# Designing a nanobody against a DUF1893 domain-containing protein

The target was a DUF1893 domain-containing protein from Thermoplasmata.

Target sequence: MFEGYRYMVVEEIIDELEQVKQYLDRHEVSIVAMKNGQIIGSENGKGLSSFLKLIDEHKGDLLDCIIGVRILGKAFGFLCRYVNAKAVYATKGTKKAISTLIVGGIQSQVSDIVEPVYVSTHDEICPYERLMDKINDPVEAYNMLCESFISAE

Starting nanobody, numbered sequentially along the chain: QVQLQESGGGLVQPGGSLRLSCAASGRIFSNNKMSWFRQAPGKEREFVAVAREPGGSTFYADSVQGRFTVSRDDAKNTVYLQMNSLKPEDTAVYYCAIINQFEPLLFLFYWGQGTQVTVSS

Folding the sequences together gives this model.
């Protein structure tokens, strides 16, 4: 019973990761959230502000969701942990981001591993990636990011 | 398929010690990571410790650093968690996990059933 249940859960996650990947391949969005096989939200903006907007719009509805994103940095990984995502698909991601997800117990699939400089040059989250090196708490990361975007207004 | 069997949980007094074991069987890749997580009642599951690839480094949550030691017996595909100086705050169900990398870019967790650790004051 437990072995069969555990095996089924892994198979479902693989299927859900593939569905999210296909959604990103077919739509002009930068981030998507899927839950129970259904897309519950998406954003087409760049960087961390899109994820913060998704979190604000969906609050606790992101629990156990599958997150799909084009560029996965460490800050993004902390936000995935903050919302308690079940799994993450990324087109490109850094080793530090993958490690951050692993510490959070989050399943992941990354199509291409890239260096941190790629995230800095292809996303508006450049200053935050280095700041995340000193953070181990996803709640701290979320609060810092929210304050940063509020202050910039 | 991967199957995980935890053992060694129980009731212990504050300041005491326990040693948890977790044997893994099934399709296990040589570059696996074996880890421990825990979940206290009403709280989210939290990371405790990881033993990276066989012979590799270990890493600990701040709350257990210096008190817990993770180790592996790779011939038996078994991970251990030596828990010393136990505190009531360590009371939780402890879960073993193995992270298999089926392809270079796919990282999947396989979880055990958990073993209860209770530290009574």
């Amino acid at each position: 019973m437990f072995e069969g249940y555990r095996y089924m859960v892994v198979e479902e996650i693989i299927d859900e990761l593939e569905q999210v990947k296909q959604y990103l391949d077919r739509h002009e969005v930068s981030i998507v959230a899927m839950k129970n096989g259904q897309i519950i939200g998406s954003e087409n903006g760049k960087g961390l502000s899109s994820f913060l907007k998704l979190i604000d719009e969906h609050k606790g509805d992101l629990l156990d969701c599958i997150i799909g994103v084009r560029i996965l940095g460490k800050a993004f990984g902390f936000l995935c942990r903050y919302v308690n995502a079940k799994a993450v698909y990324a087109t490109k991601g850094t080793k530090k981001a993958i490690s951050t997800l692993i510490v959070g117990g989050i399943q992941s699939q990354v199509s291409d591993i890239v260096e941190p400089v790629y995230v800095s040059t292809h996303d508006e989250i450049c200053p935050y990636e280095r700041l995340m090196d000193k953070i181990n708490d996803p709640v701290e990361a979320y609060n810092m990011l929210c304050e940063s975007f509020i202050s910039a207004e | 398929q991967v199957q995980l069997q935890e053992s060694g949980g129980g009731l212990v007094q504050p300041g005491g010690s326990l040693r948890l074991s977790c044997a893994a069987s099934g399709r296990i890749f040589s570059n696996n990571k074996m880890s421990w997580f825990r979940q206290a009642p009403g709280k989210e599951r939290e990371f405790v410790a990881v033993a990276r690839e066989p012979g590799g480094s270990t890493f600990y949550a701040d709350s257990v650093q210096g008190r817990f030691t993770v180790s592996r017996d790779d011939a038996k595909n078994t991970v251990y968690l030596q828990m010393n100086s136990l505190k009531p705050e360590d009371t939780a169900v402890y879960y073993c996990a193995i992270i298999n990398q089926f392809e270079p870019l796919l990282f999947l967790f396989y979880w055990g059933q958990g073993t209860q650790v209770t530290v009574s004051s």

All structures and changes in binding described here were computed, not measured.

1. The first candidate carried I99A in the binder's CDR3, where Ile99 only grazed the target's Ile102. The substitution was predicted to impair binding, and the starting design was kept. Ala99 left the complex without a reliable pose. So faint a contact hardly explains this, though the larger isoleucine may have helped support the loop.

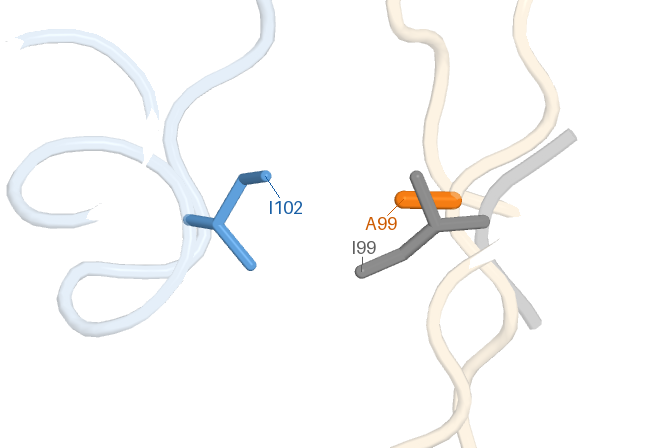
I99A near the target's Ile102, with the old side chain in gray, the new one in orange and target residues in blue. Dashes in these pictures mark polar contacts in a single prediction; the description keeps to bonds found in a majority of the models.

2. F107P altered a CDR3 residue that lay against the target's Ile98 and made a backbone-to-backbone hydrogen bond with its Ser108. This candidate scored below the starting design and was dropped. It could not be placed on the target with confidence. Proline lacks a backbone NH and restricts the shape of the chain, so it probably suited the pairing with Ser108 poorly, besides removing the aromatic ring from Ile98.

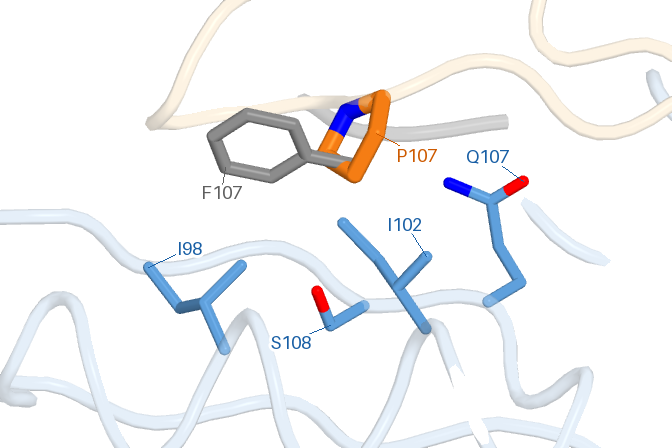
F107P with the target's Ile98, Ile102, Gln107 and Ser108.

3. Further along CDR3, Y110V replaced a tyrosine that rested on the target's Val10. Predicted affinity decreased, so the tyrosine stayed. The model gave no dependable binding arrangement. Valine is also hydrophobic, but it may be too short to cover Val10 as a ring does.

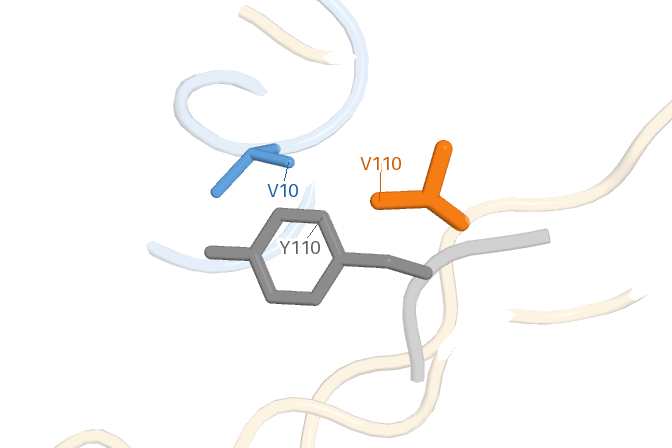
Y110V beside the target's Val10.

4. L108D changed the CDR3 leucine that packed against the target's Ile14 and Gln107. It was predicted to be severely damaging and was discarded. No trustworthy pose emerged. The likely problem was a charged carboxylate beside Ile14, where it would have to shed water with little in return.

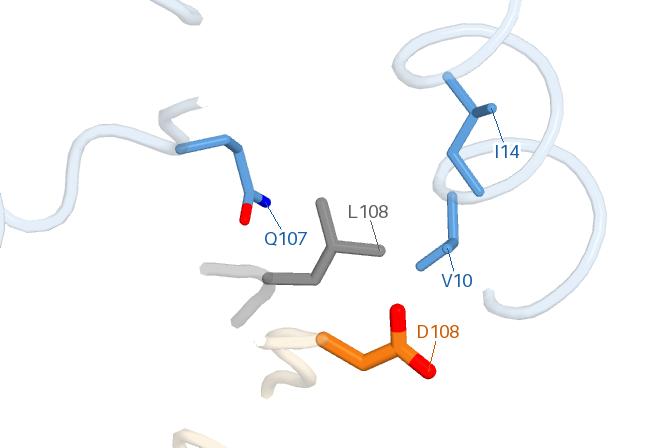
L108D, with the variant overlaid on the earlier design's pose, near the target's Val10, Ile14 and Gln107.

5. L106R/F107Y changed neighboring CDR3 residues. Leu106 had touched the target's Gln109, while Phe107 had contacted its Ile98 and Ser108. The pair was predicted to strengthen binding greatly, and this became the best design so far. Arg106 packed against the target's Ile14 and Gln109, hydrogen-bonded to Gln109 and formed a salt bridge with Glu18. Tyr107 kept the contacts of the phenylalanine. The pose shifted, bringing the binder's Lys33 onto the target's Ile102, while binder residues Gln3 and Leu105 lost their packing on the target's Glu3 and Val110, respectively. The longer reach of arginine plausibly helped, but the effects of the two substitutions could not be separated.

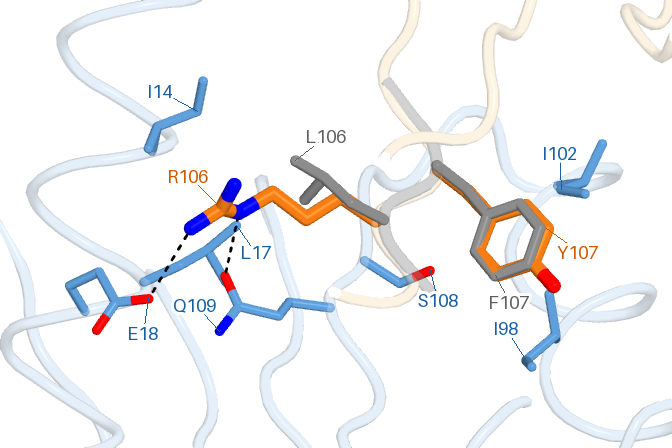
L106R/F107Y among the target's Ile14, Leu17, Glu18, Ile98, Ile102, Ser108 and Gln109.

6. Next came L105V/F109D, both in CDR3. Leu105 had paired its backbone with the target's Val110 and touched its Ile113. Phe109 had nestled against the target's Ile102, Gly105, Ile106 and Gln107, with a backbone hydrogen bond to Gln107. The candidate scored far below the best design so far, and neither substitution was kept. Its placement on the target was uncertain. Putting a charge into the largely nonpolar site of Phe109 seems a likely cause, although the shorter Val105 may also have contributed.

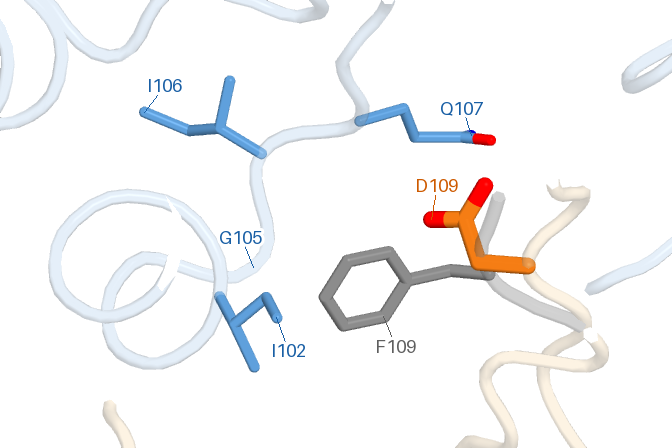
F109D, with the variant overlaid on the earlier design's pose, beside the target's Ile102, Gly105, Ile106 and Gln107.

7. R106E reversed the charge of the binder residue that contacted the target's Ile14, Glu18 and Gln109. Predicted affinity decreased sharply, and Arg106 was retained. The variant had no convincing pose. A glutamate here would probably be repelled by Glu18, and it offers less nonpolar surface to Ile14.

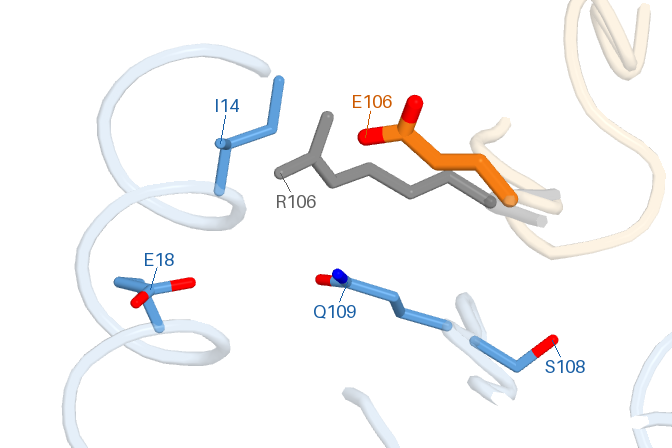
R106E with the target's Ile14, Glu18, Ser108 and Gln109.

8. In CDR2, R52F replaced an arginine that had no consistent contact with the target. It was predicted to improve binding and joined Arg106 and Tyr107 in the best design so far. Phe52 settled against the target's Ser99. The binder's Phe59 also gained contact with the target's Asn136, while its Phe37 lost contact with the target's Val103. A rigid ring probably offered the helix bearing Ser99 a better packing surface than a flexible, charged chain had.

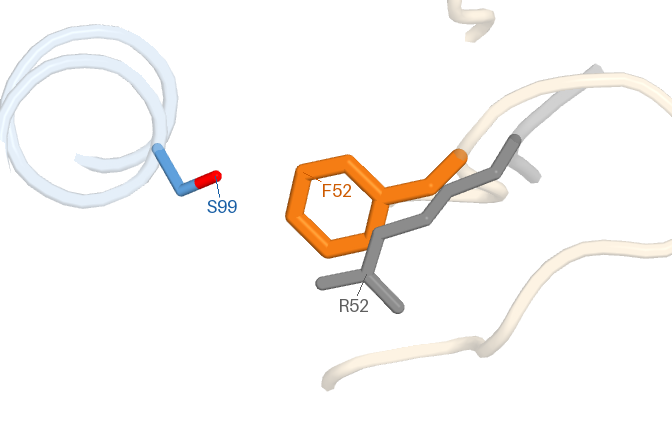
R52F beside the target's Ser99.

9. F52V put a small, branched side chain in place of that ring on the target's Ser99. This was predicted to weaken binding substantially, so Phe52 remained. Val52 made no lasting contact. The binder's Phe59 came away from the target's Val103 and Asn136, and the binder's Ile99 from the target's Ile102, although Phe37 of the binder regained Val103. Being hydrophobic was apparently not enough at this position, and the side chain also needed the size to reach the helix.

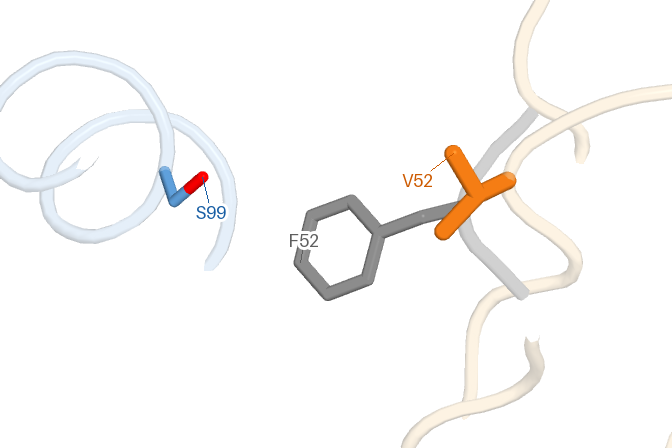
F52V beside the target's Ser99.

10. K33S shortened a CDR1 lysine that leaned on the target's Ile102. The substitution was predicted to be advantageous and was carried into the best design so far. Ser33 barely reached Ile102, but the binder's Phe52 now packed against it. Removing the long, charged lysine may have made room for the ring, a better partner for an isoleucine.

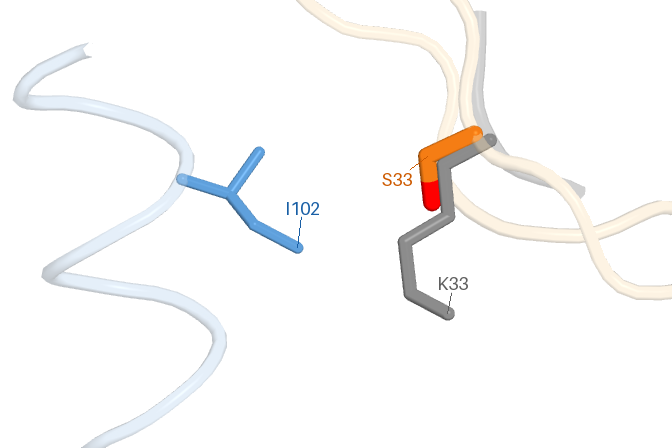
K33S near the target's Ile102.

11. P104T/F109I returned to CDR3. Pro104 had no regular contact with the target, whereas Phe109 lay against the target's Ile102, Gly105, Ile106 and Gln107. The candidate scored far below the best design so far and was set aside. Thr104 only brushed the target's Gln109 and Val110. Ile109 kept the backbone hydrogen bond and its other neighbors but lost Ile102. Elsewhere, the binder's Leu108 lost the target's Gln107, while binder residues Phe37 and Leu105 picked up the target's Val103 and Val110, respectively. Isoleucine may have underfilled the site, or the loop may have depended on the stiffness of proline, and this candidate could not distinguish the two.

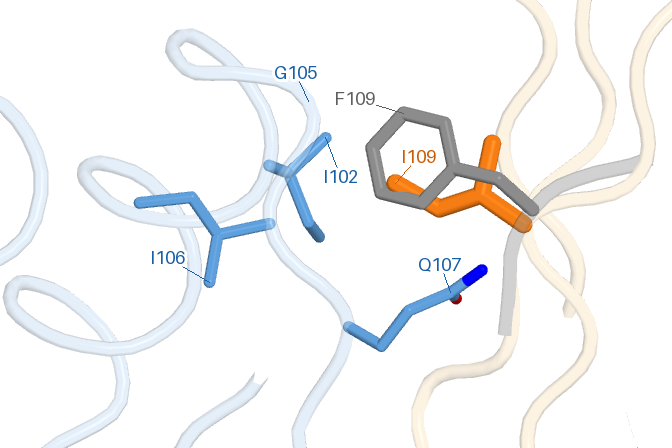
F109I with the target's Ile102, Gly105, Ile106 and Gln107.

12. R106Y exchanged the binder's arginine, with its salt bridge to the target's Glu18 and its contacts with Ile14 and Gln109, for an aromatic residue. Predicted affinity was essentially unchanged, and the design with Arg106 stayed in place. Tyr106 made neither the salt bridge nor the hydrogen bond to Gln109, but it packed against the target's Ile14, Leu17 and Gln109. The binder's Trp111 also gained contact with the target's Arg6. The salt bridge therefore appeared dispensable, perhaps because broader packing could make up for it.

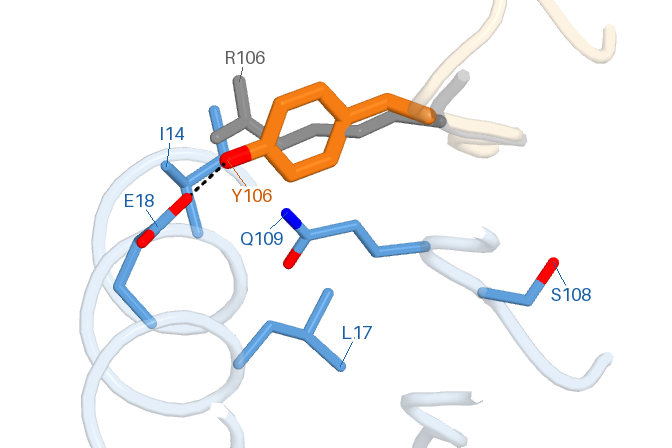
R106Y among the target's Ile14, Leu17, Glu18, Ser108 and Gln109.

13. Y110F removed the hydroxyl from the binder's ring on the target's Val10. It was predicted to be tolerated, with no clear gain, and was not adopted. Phe110 rested on Val10 as the tyrosine had, suggesting that the ring did the work and the hydroxyl added little.

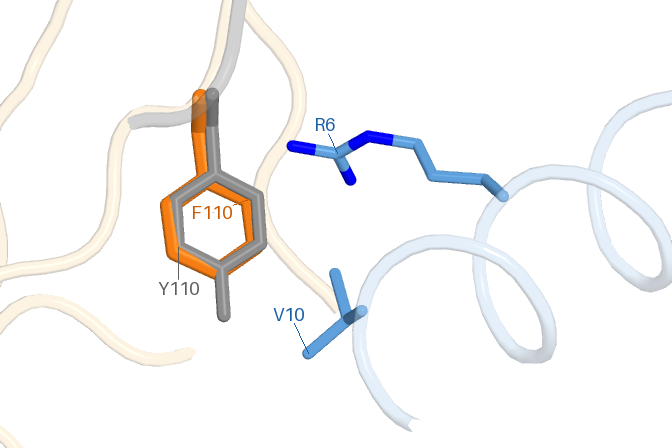
Y110F near the target's Arg6 and Val10.

14. Y110G took away the whole of that side chain beside the target's Val10. The change was predicted to impair binding severely, and Tyr110 was kept. No well-defined pose was found. Glycine leaves nothing to pack with and loosens the backbone. Together with the valine and phenylalanine results, this pointed to a need for a large ring here.

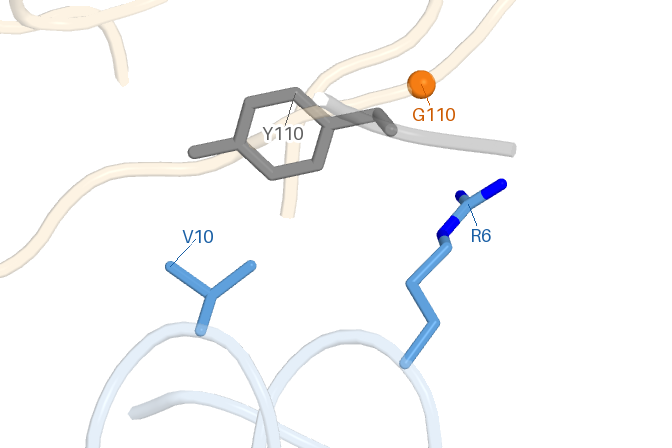
Y110G near the target's Arg6 and Val10.

15. V50W/P104N combined substitutions in CDR2 and CDR3. Val50 had lightly touched the target's Ile102 and Val103, and Pro104 had no persistent contact. Predicted affinity decreased steeply, and both were rejected. Trp50 packed against the target's Ile98, Ser99 and Ile102, while Asn104 touched its Gln109 and Val110 and hydrogen-bonded to Gln109. However, the pose shifted, the binder's Phe52 lost the target's Ser99 and Ile102, and the binder's Phe37 traded the target's Gly105 for Val103. The bulky tryptophan may have crowded out Phe52, though the loss of proline could also have mattered. The new contacts evidently did not offset the cost.

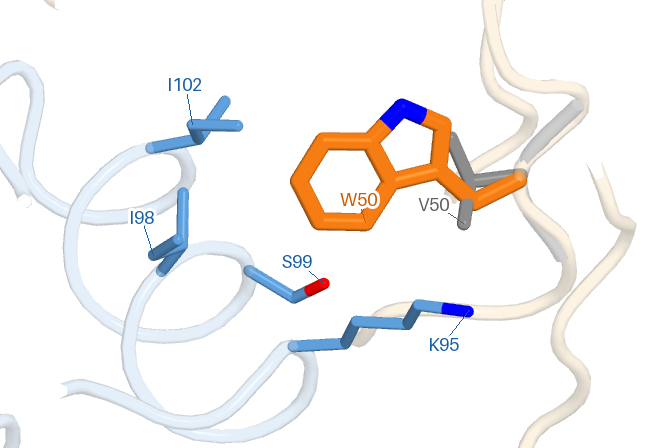
V50W, with the old binder overlaid on the new pose, near the target's Lys95, Ile98, Ser99 and Ile102.

The best design overall was candidate 10, which carried K33S/R52F/L106R/F107Y. It scored far above the starting nanobody, and its interface was predicted with confidence.

Final sequence: QVQLQESGGGLVQPGGSLRLSCAASGRIFSNNSMSWFRQAPGKEREFVAVAFEPGGSTFYADSVQGRFTVSRDDAKNTVYLQMNSLKPEDTAVYYCAIINQFEPLRYLFYWGQGTQVTVSS

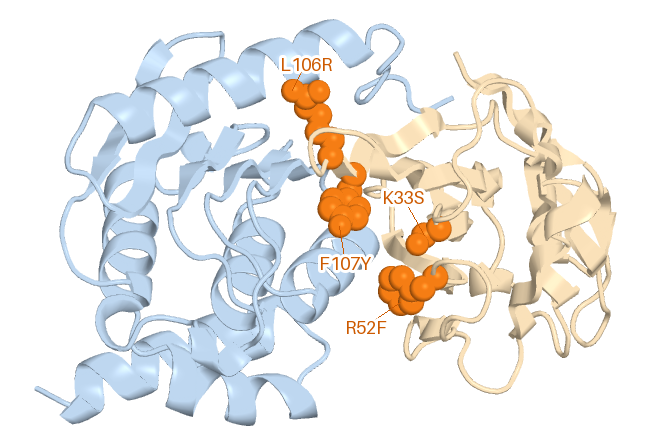
The final complex, with the target in pale blue, the binder in pale orange and the side chains that differ from the start as orange spheres.

Against this target, the predictions favor a CDR3 whose residues 105 to 110 carry the core of the interface, with backbone hydrogen bonds to the target's Gln107, Ser108 and Val110. Within that stretch, they favor a large side chain at 106 that reaches the target's Ile14, either arginine or tyrosine, and an aromatic residue at 107 over the target's Ile98. They also favor leucine at 108 against the target's Ile14, and tyrosine or phenylalanine at 110 on its Val10. Leu105, Phe109 and Pro104 of the binder seem worth keeping, although they were only changed in pairs.

Alongside that stretch, the predictions favor phenylalanine at binder position 52 against the target's Ser99 and Ile102, a small residue such as serine at 33, and isoleucine over alanine at 99. The binder's Phe37, Phe47 and Phe59 complete the modelled contact around the target's Val103 to Gly105, but were never varied. The predictions argue against acidic residues at binder positions 106 and 108, proline at 107, and small side chains at 52 or 110. With less certainty, they also argue against an acid at 109 and against bulk at 50 that could displace Phe52.